An arginine on one helix of the target lay in the middle of the site studied here, with hydrophobic side chains beside it and an N-terminal loop nearby. The target was a DNA ligase from Caerostris darwini, possibly a single domain of it, and the binder was a helical minibinder of 91 residues. All structures and binding changes were computed predictions, not measurements.

Target sequence: MYILALPNVFSGVKLYIPPSLDKYDELRRYFIAYDGDLLKEHEISEASHIISPGDQSNPSIPKGSKKITIDWLWDSIKLQKQLPTKMYKPD

Starting binder: PLKNLTKKQAKQAVENARKKLDGEDPVAVVLKLLRKIGASSEAQLNLIKAKTKKEIIKILEYIIRVYEKSGKVPKSVIEFLKIIIDYVKSQ

Folding the sequences together gives this model.
Amino acid sequence: MYILALPNVFSGVKLYIPPSLDKYDELRRYFIAYDGDLLKEHEISEASHIISPGDQSNPSIPKGSKKITIDWLWDSIKLQKQLPTKMYKPD
Amino acid sequence: PLKNLTKKQAKQAVENARKKLDGEDPVAVVLKLLRKIGASSEAQLNLIKAKTKKEIIKILEYIIRVYEKSGKVPKSVIEFLKIIIDYVKSQ
Repeated sequence: MYILALPNVFSGVKLYIPPSLDKYDELRRYFIAYDGDLLKEHEISEASHIISPGDQSNPSIPKGSKKITIDWLWDSIKLQKQLPTKMYKPD
Repeated sequence: PLKNLTKKQAKQAVENARKKLDGEDPVAVVLKLLRKIGASSEAQLNLIKAKTKKEIIKILEYIIRVYEKSGKVPKSVIEFLKIIIDYVKSQ
């Protein structure tokens, strides 16, 4: 049976997913399955997006990176579409 | 549509994915490789839930059987899937 490939939900998204996050194993698998570029912790200077709250003191975090809550990832997966980040900014 | 890769390209693709995701979950590597060939959404979603090496291999073997039965998938894609299985076995 032929089924269409998964959509490119996270195309252009480079982020590090901390292992401390709830459902970390599934989240990183979904991220890659939907075309995300999973960074290692030492690659954070390449990040387009930063999961927050989390370690925001890292001086290597790019100033232009988009800070988002983990819900942005889950909601984008659920809706099968990269959602705008403005509703997912941490306080 | 499924991409047709030479054996050399397939082995290089596995090595590149392994290096990019070194130290990560083997399923993450497999998911990245399946995206490269345009594998079906069913296959990738099943892999997200896999807990053991044995489960990963069973899913990949199932994909091979479905593709062989269809008769529409290039033999090189079947060989690529076998190379991915070899990678998983080595982990």

In the starting model, target R29 formed a salt bridge with binder D25, lay against binder V27, L31 and I48, and hydrogen-bonded to the backbone of binder I48 and A50. Each mutant was compared with the reference, the best design up to that point.

With S41->W, in binder helix 3, the complex was predicted to form less readily. Serine had made a backbone hydrogen bond with target L4 and rested against L6. Tryptophan kept both and added packing on L4, so the contacts did not explain the decline.

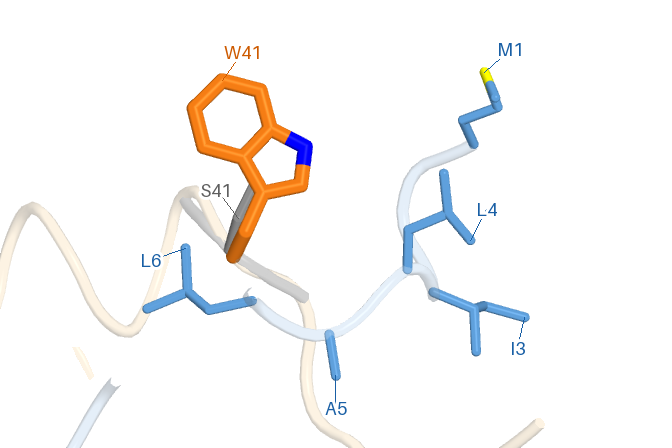
S41->W near target L4 and L6, with the old side chain gray, the new one orange and target residues blue. Throughout, dashed lines are the polar contacts of just the one model drawn; the text goes by what most predictions agree on, which may be fewer bonds.

The modelled interaction suffered greatly from I48->W. This helix 3 isoleucine had packed against target R29 and Y30, and the mutant could not be placed reliably on the target. The indole was probably too large for the space.

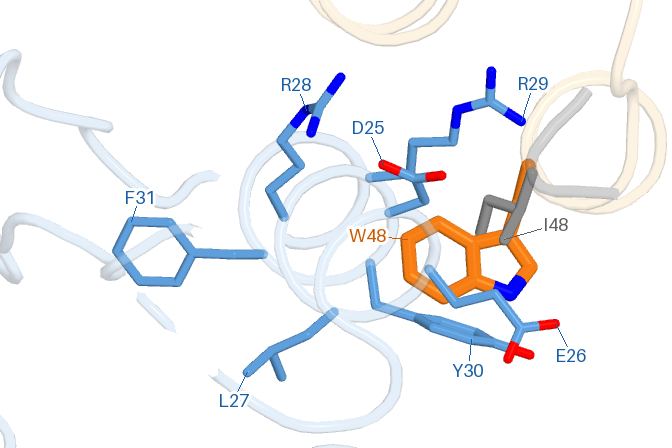
I48->W, laid onto the reference pose, near target R29 and Y30.

Predicted binding deteriorated sharply after P1->M. The binder's terminal proline had no stable target contact, and methionine only grazed target I3 and A5. Binder E24 gained a salt bridge to target K40, while binder K20 lost one to D37 and binder L21 left I32 and L38. Why a terminal change should cost so much was unclear.

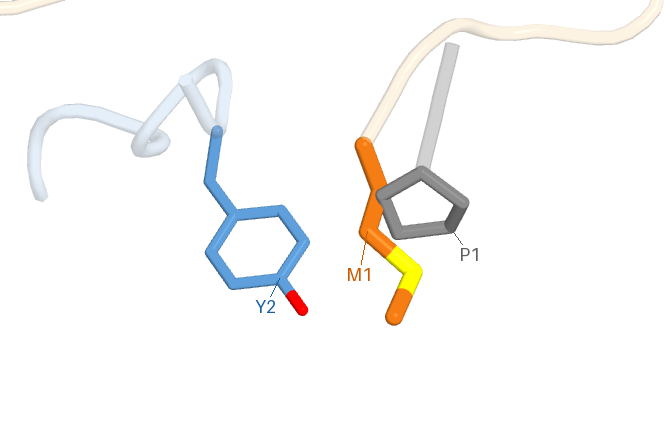
P1->M near target Y2.

D25->N, in the loop before binder helix 2, gave a complex expected to form much less readily. The salt bridge to target R29 gave way to a faint contact with R28 and R29. Binder I48 reached target A33, and binder L21 left L38. Since asparagine is nearly the shape of aspartate, the missing charge was the likely cause.

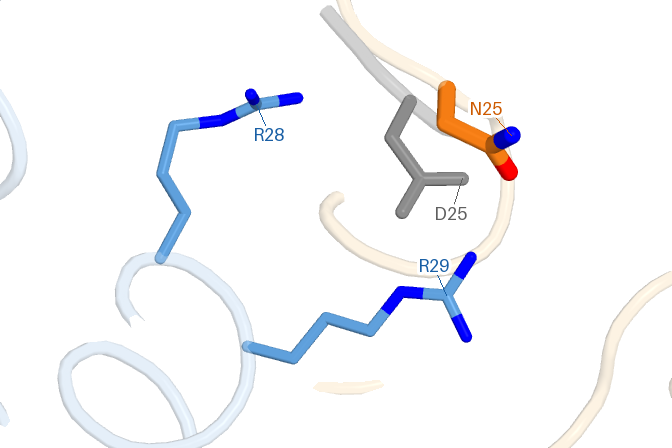
D25->N near target R28 and R29.

The predicted interaction suffered badly with L47->A, in helix 3. Leucine had only brushed target R29, yet the mutant had no dependable bound arrangement. So slight a contact could not explain this, and the leucine may instead have supported the binder's own fold.

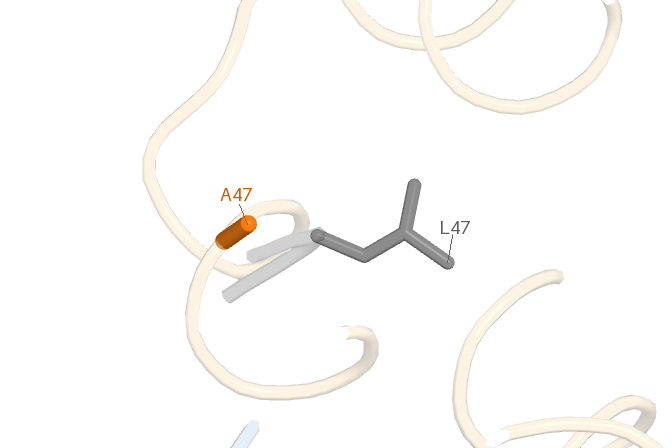
L47->A, laid onto the reference pose, with no target residue close enough to draw.

After A50->G, computed binding deteriorated greatly, and the mutant's position on the target was uncertain. Alanine, in the loop after helix 3, had hydrogen-bonded to target R29 through its backbone. Glycine has the same backbone groups, but its flexibility may have kept them from staying in place.

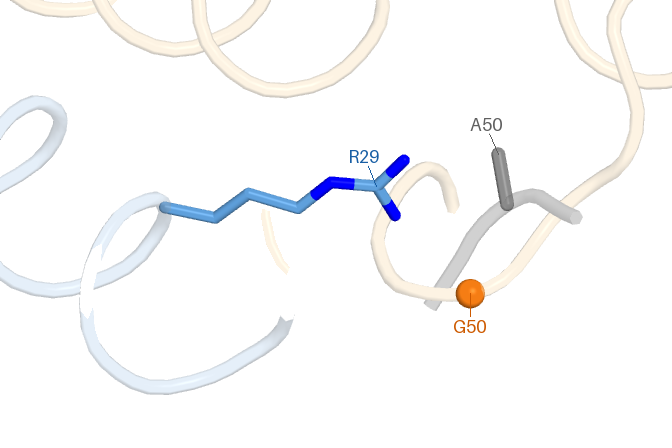
A50->G, laid onto the reference pose, near target R29.

With K19->W, in helix 1, the complex was predicted to form less readily. Lysine had grazed target K40, whereas tryptophan made no lasting contact. As with P1->M, binder E24 paired with target K40, binder K20 lost D37, and binder L21 lost I32 and L38, suggesting that helix 1 had shifted.

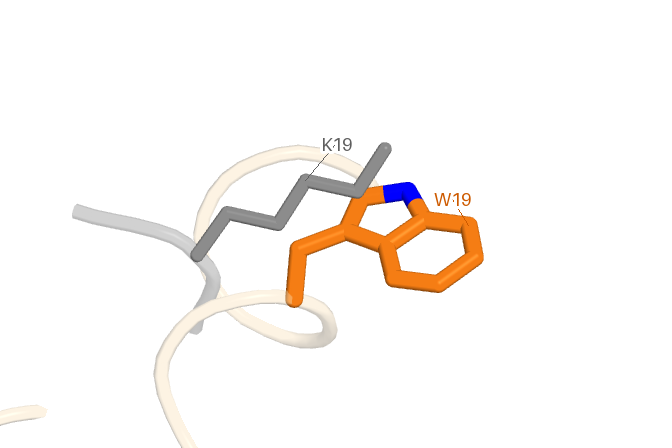
K19->W, with no target residue close enough to draw.

The modelled interaction suffered severely from D25->Y. Tyrosine only skimmed target D25 and R29, and although binder I48 again reached target A33, the salt bridge was gone. Neither an amide nor an aromatic ring had replaced the carboxylate, which supported a need for negative charge.

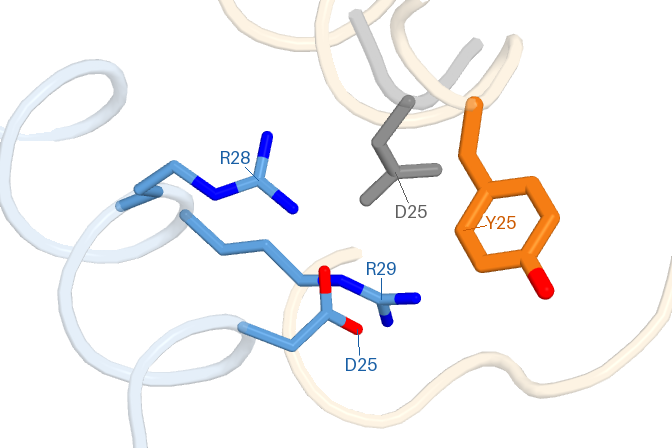
Binder D25->Y near target D25, R28 and R29.

Predicted binding remained comparable after S41->V. Valine still lay against target L6, though the backbone hydrogen bond to L4 was lost, as was the contact of binder L45 with L6. The position seemed to accept a small side chain more easily than a bulky one.

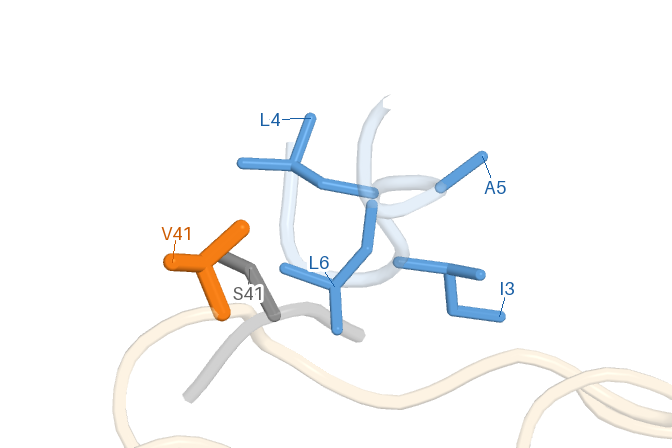
S41->V near target L4 and L6.

With K49->H, in helix 3, the complex was expected to form about as readily, and the reference was kept. Lysine had lightly touched target R29, and histidine did the same with E26, R29 and Y30. Neither side chain appeared to contribute much.

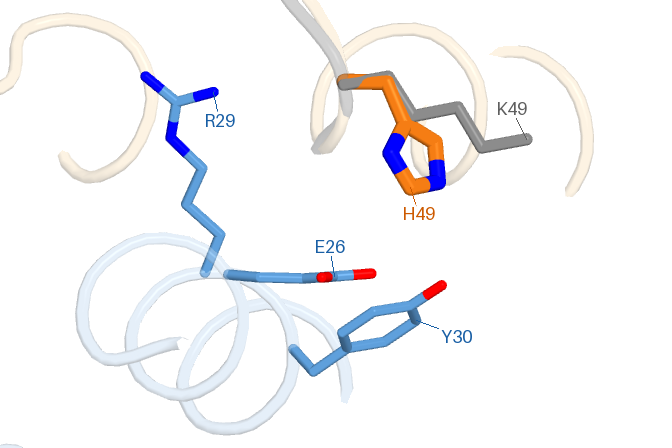
K49->H near target E26, R29 and Y30.

The computed interaction suffered greatly with L31->F, in helix 2. Leucine had lain against target R29, but phenylalanine lay against A33 instead. Binder S40 displaced S41 and Q44 as a partner of target L6, and the backbone of binder L47 bonded to R29. The ring apparently fitted poorly enough to rearrange its neighbors.

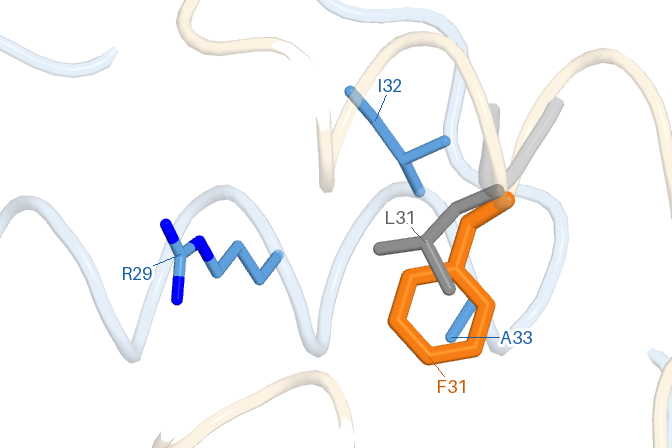
L31->F near target R29, I32 and A33.

Predicted binding deteriorated steeply after L47->N. As with alanine, the marginal contact of leucine with target R29 gave way to a complex that could not be modelled reliably. Both results were consistent with a structural need for a large hydrophobic side chain.

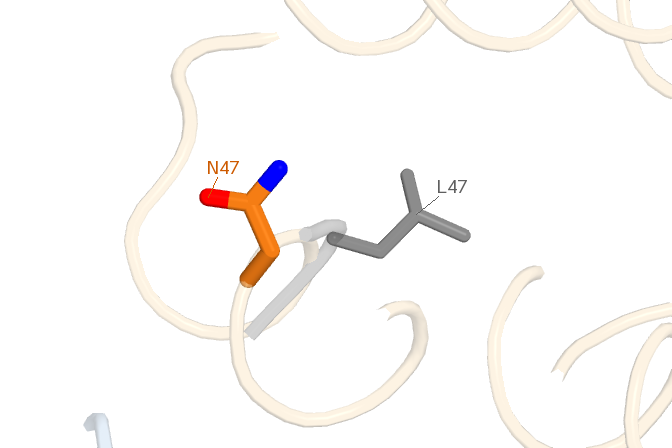
L47->N, laid onto the reference pose, with no target residue close enough to draw.

R35->A, in helix 2, gave a complex predicted to form far less readily. Arginine had formed a salt bridge with target D35, hydrogen-bonded to N8 and the backbone of L6 and A33, and packed against A33 and D35. Alanine, lacking the reach and the charged hydrogen-bonding tip, merely grazed target I32.

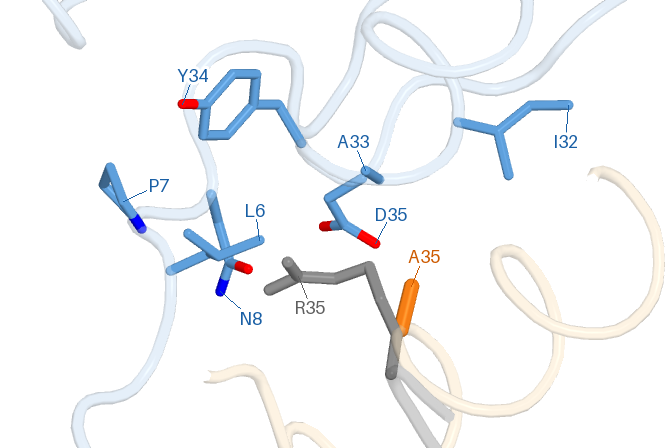
Binder R35->A near target L6, N8, A33 and D35.

The modelled interaction benefited from Q44->M, in helix 3. Glutamine had rested on target L6 alone, while methionine spanned L6 and A33. Binder I48 also reached A33, and binder R35 lost its bond to the L6 backbone. A flexible nonpolar chain plausibly suited this hydrophobic patch better than an amide. This mutant became the reference, and M44 was carried forward.

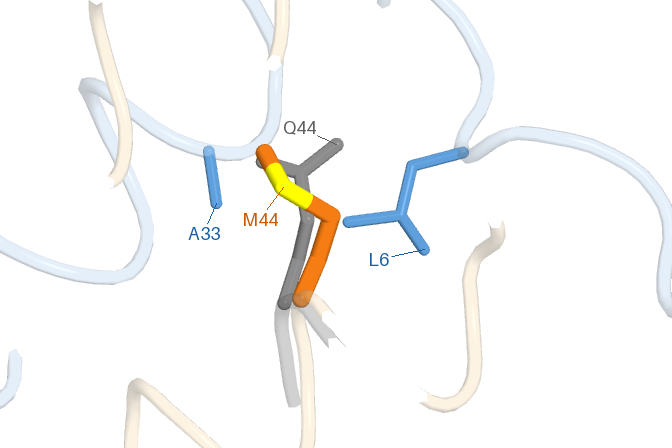
Q44->M near target L6 and A33.

Computed binding deteriorated greatly after L31->M. In the new reference, leucine packed against target R29 and A33, and methionine did likewise, so the contacts offered no explanation. Together with the phenylalanine result, this suggested that leucine's branched shape mattered beyond its hydrophobicity.

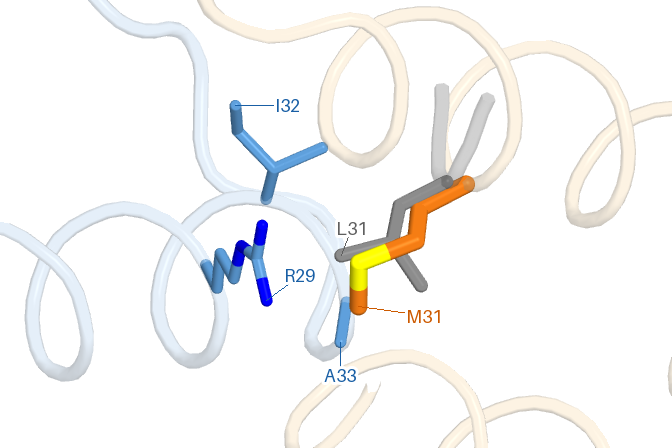
L31->M near target R29, I32 and A33.

With R35->P, the complex was expected to form less readily. The arginine's links to target N8, A33 and D35 disappeared, and proline made no persistent contact. Proline may also have strained helix 2, although the lost polar contacts could suffice as a cause.

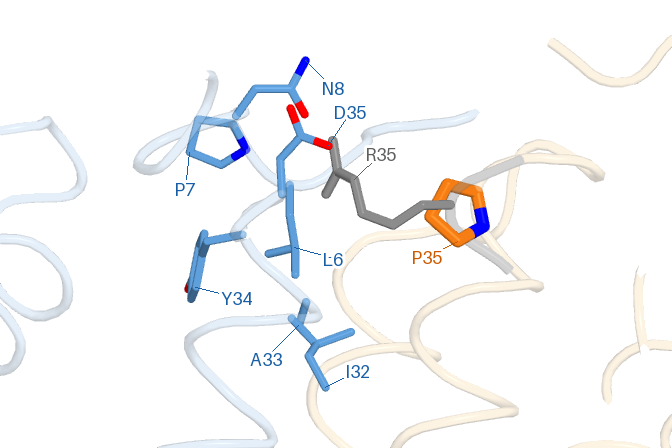
Binder R35->P near target N8, A33 and D35.

The predicted interaction suffered when R35->A was repeated alongside M44. The same polar contacts were lost, binder L31 left target A33, and binder V73 met target Y2. The penalty was plain but milder than before, perhaps because methionine helped hold the neighboring patch.

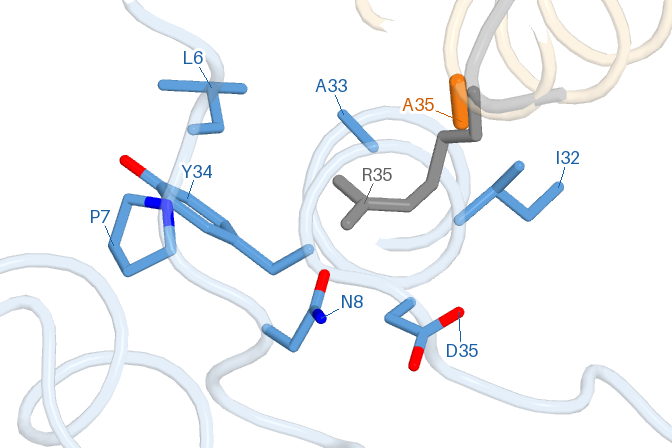
Binder R35->A in the M44 background, near target N8, A33 and D35.

Modelled binding improved after A28->L, in helix 2. Alanine had scarcely reached target I32, whereas leucine packed against target R28 and R29. Arginine has a hydrocarbon stem below its charged tip, and the larger side chain probably covered these stems. The change was kept.

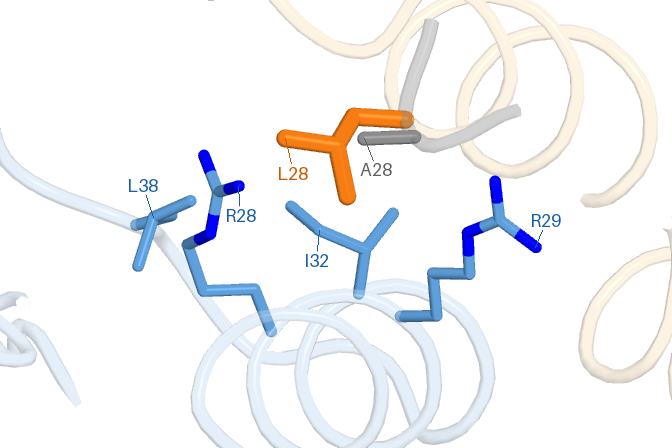
Binder A28->L near target R28, R29 and I32.

The best design overall was therefore Q44->M + A28->L. It was predicted to bind far better than the starting binder, and its interface was modelled with confidence.

Final binder: PLKNLTKKQAKQAVENARKKLDGEDPVLVVLKLLRKIGASSEAMLNLIKAKTKKEIIKILEYIIRVYEKSGKVPKSVIEFLKIIIDYVKSQ

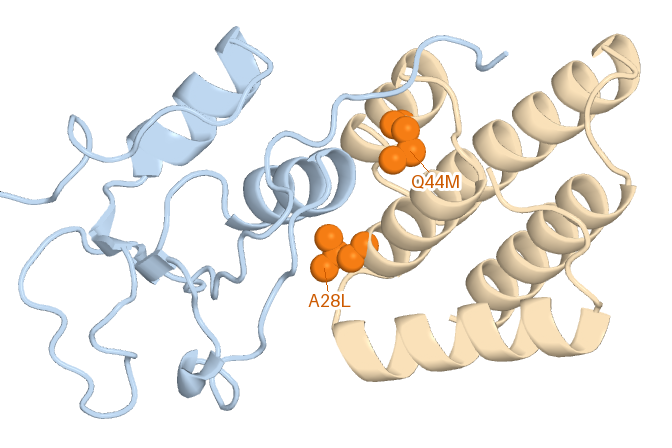
The final complex, with the target pale blue, the binder pale orange and the side chains differing from the start as orange spheres.

The predictions favored a binder that enclosed target R29, with an acidic side chain at binder position 25, nonpolar packing from V27, L28, L31 and I48, and backbone hydrogen bonds from L47, I48 and A50. They also favored arginine at binder position 35, facing target N8 and D35, and methionine at 44, across target L6 and A33. Binder position 41 tolerated serine or valine, and 49 lysine or histidine. The changes to avoid were removing the charge at 25 or 35, replacing leucine at 31 or 47, and introducing glycine at 50, methionine at 1, or tryptophan at 19, 41 or 48. Added hydrophobic surface was favored where it met nonpolar parts of the target while leaving both arginine salt bridges in place.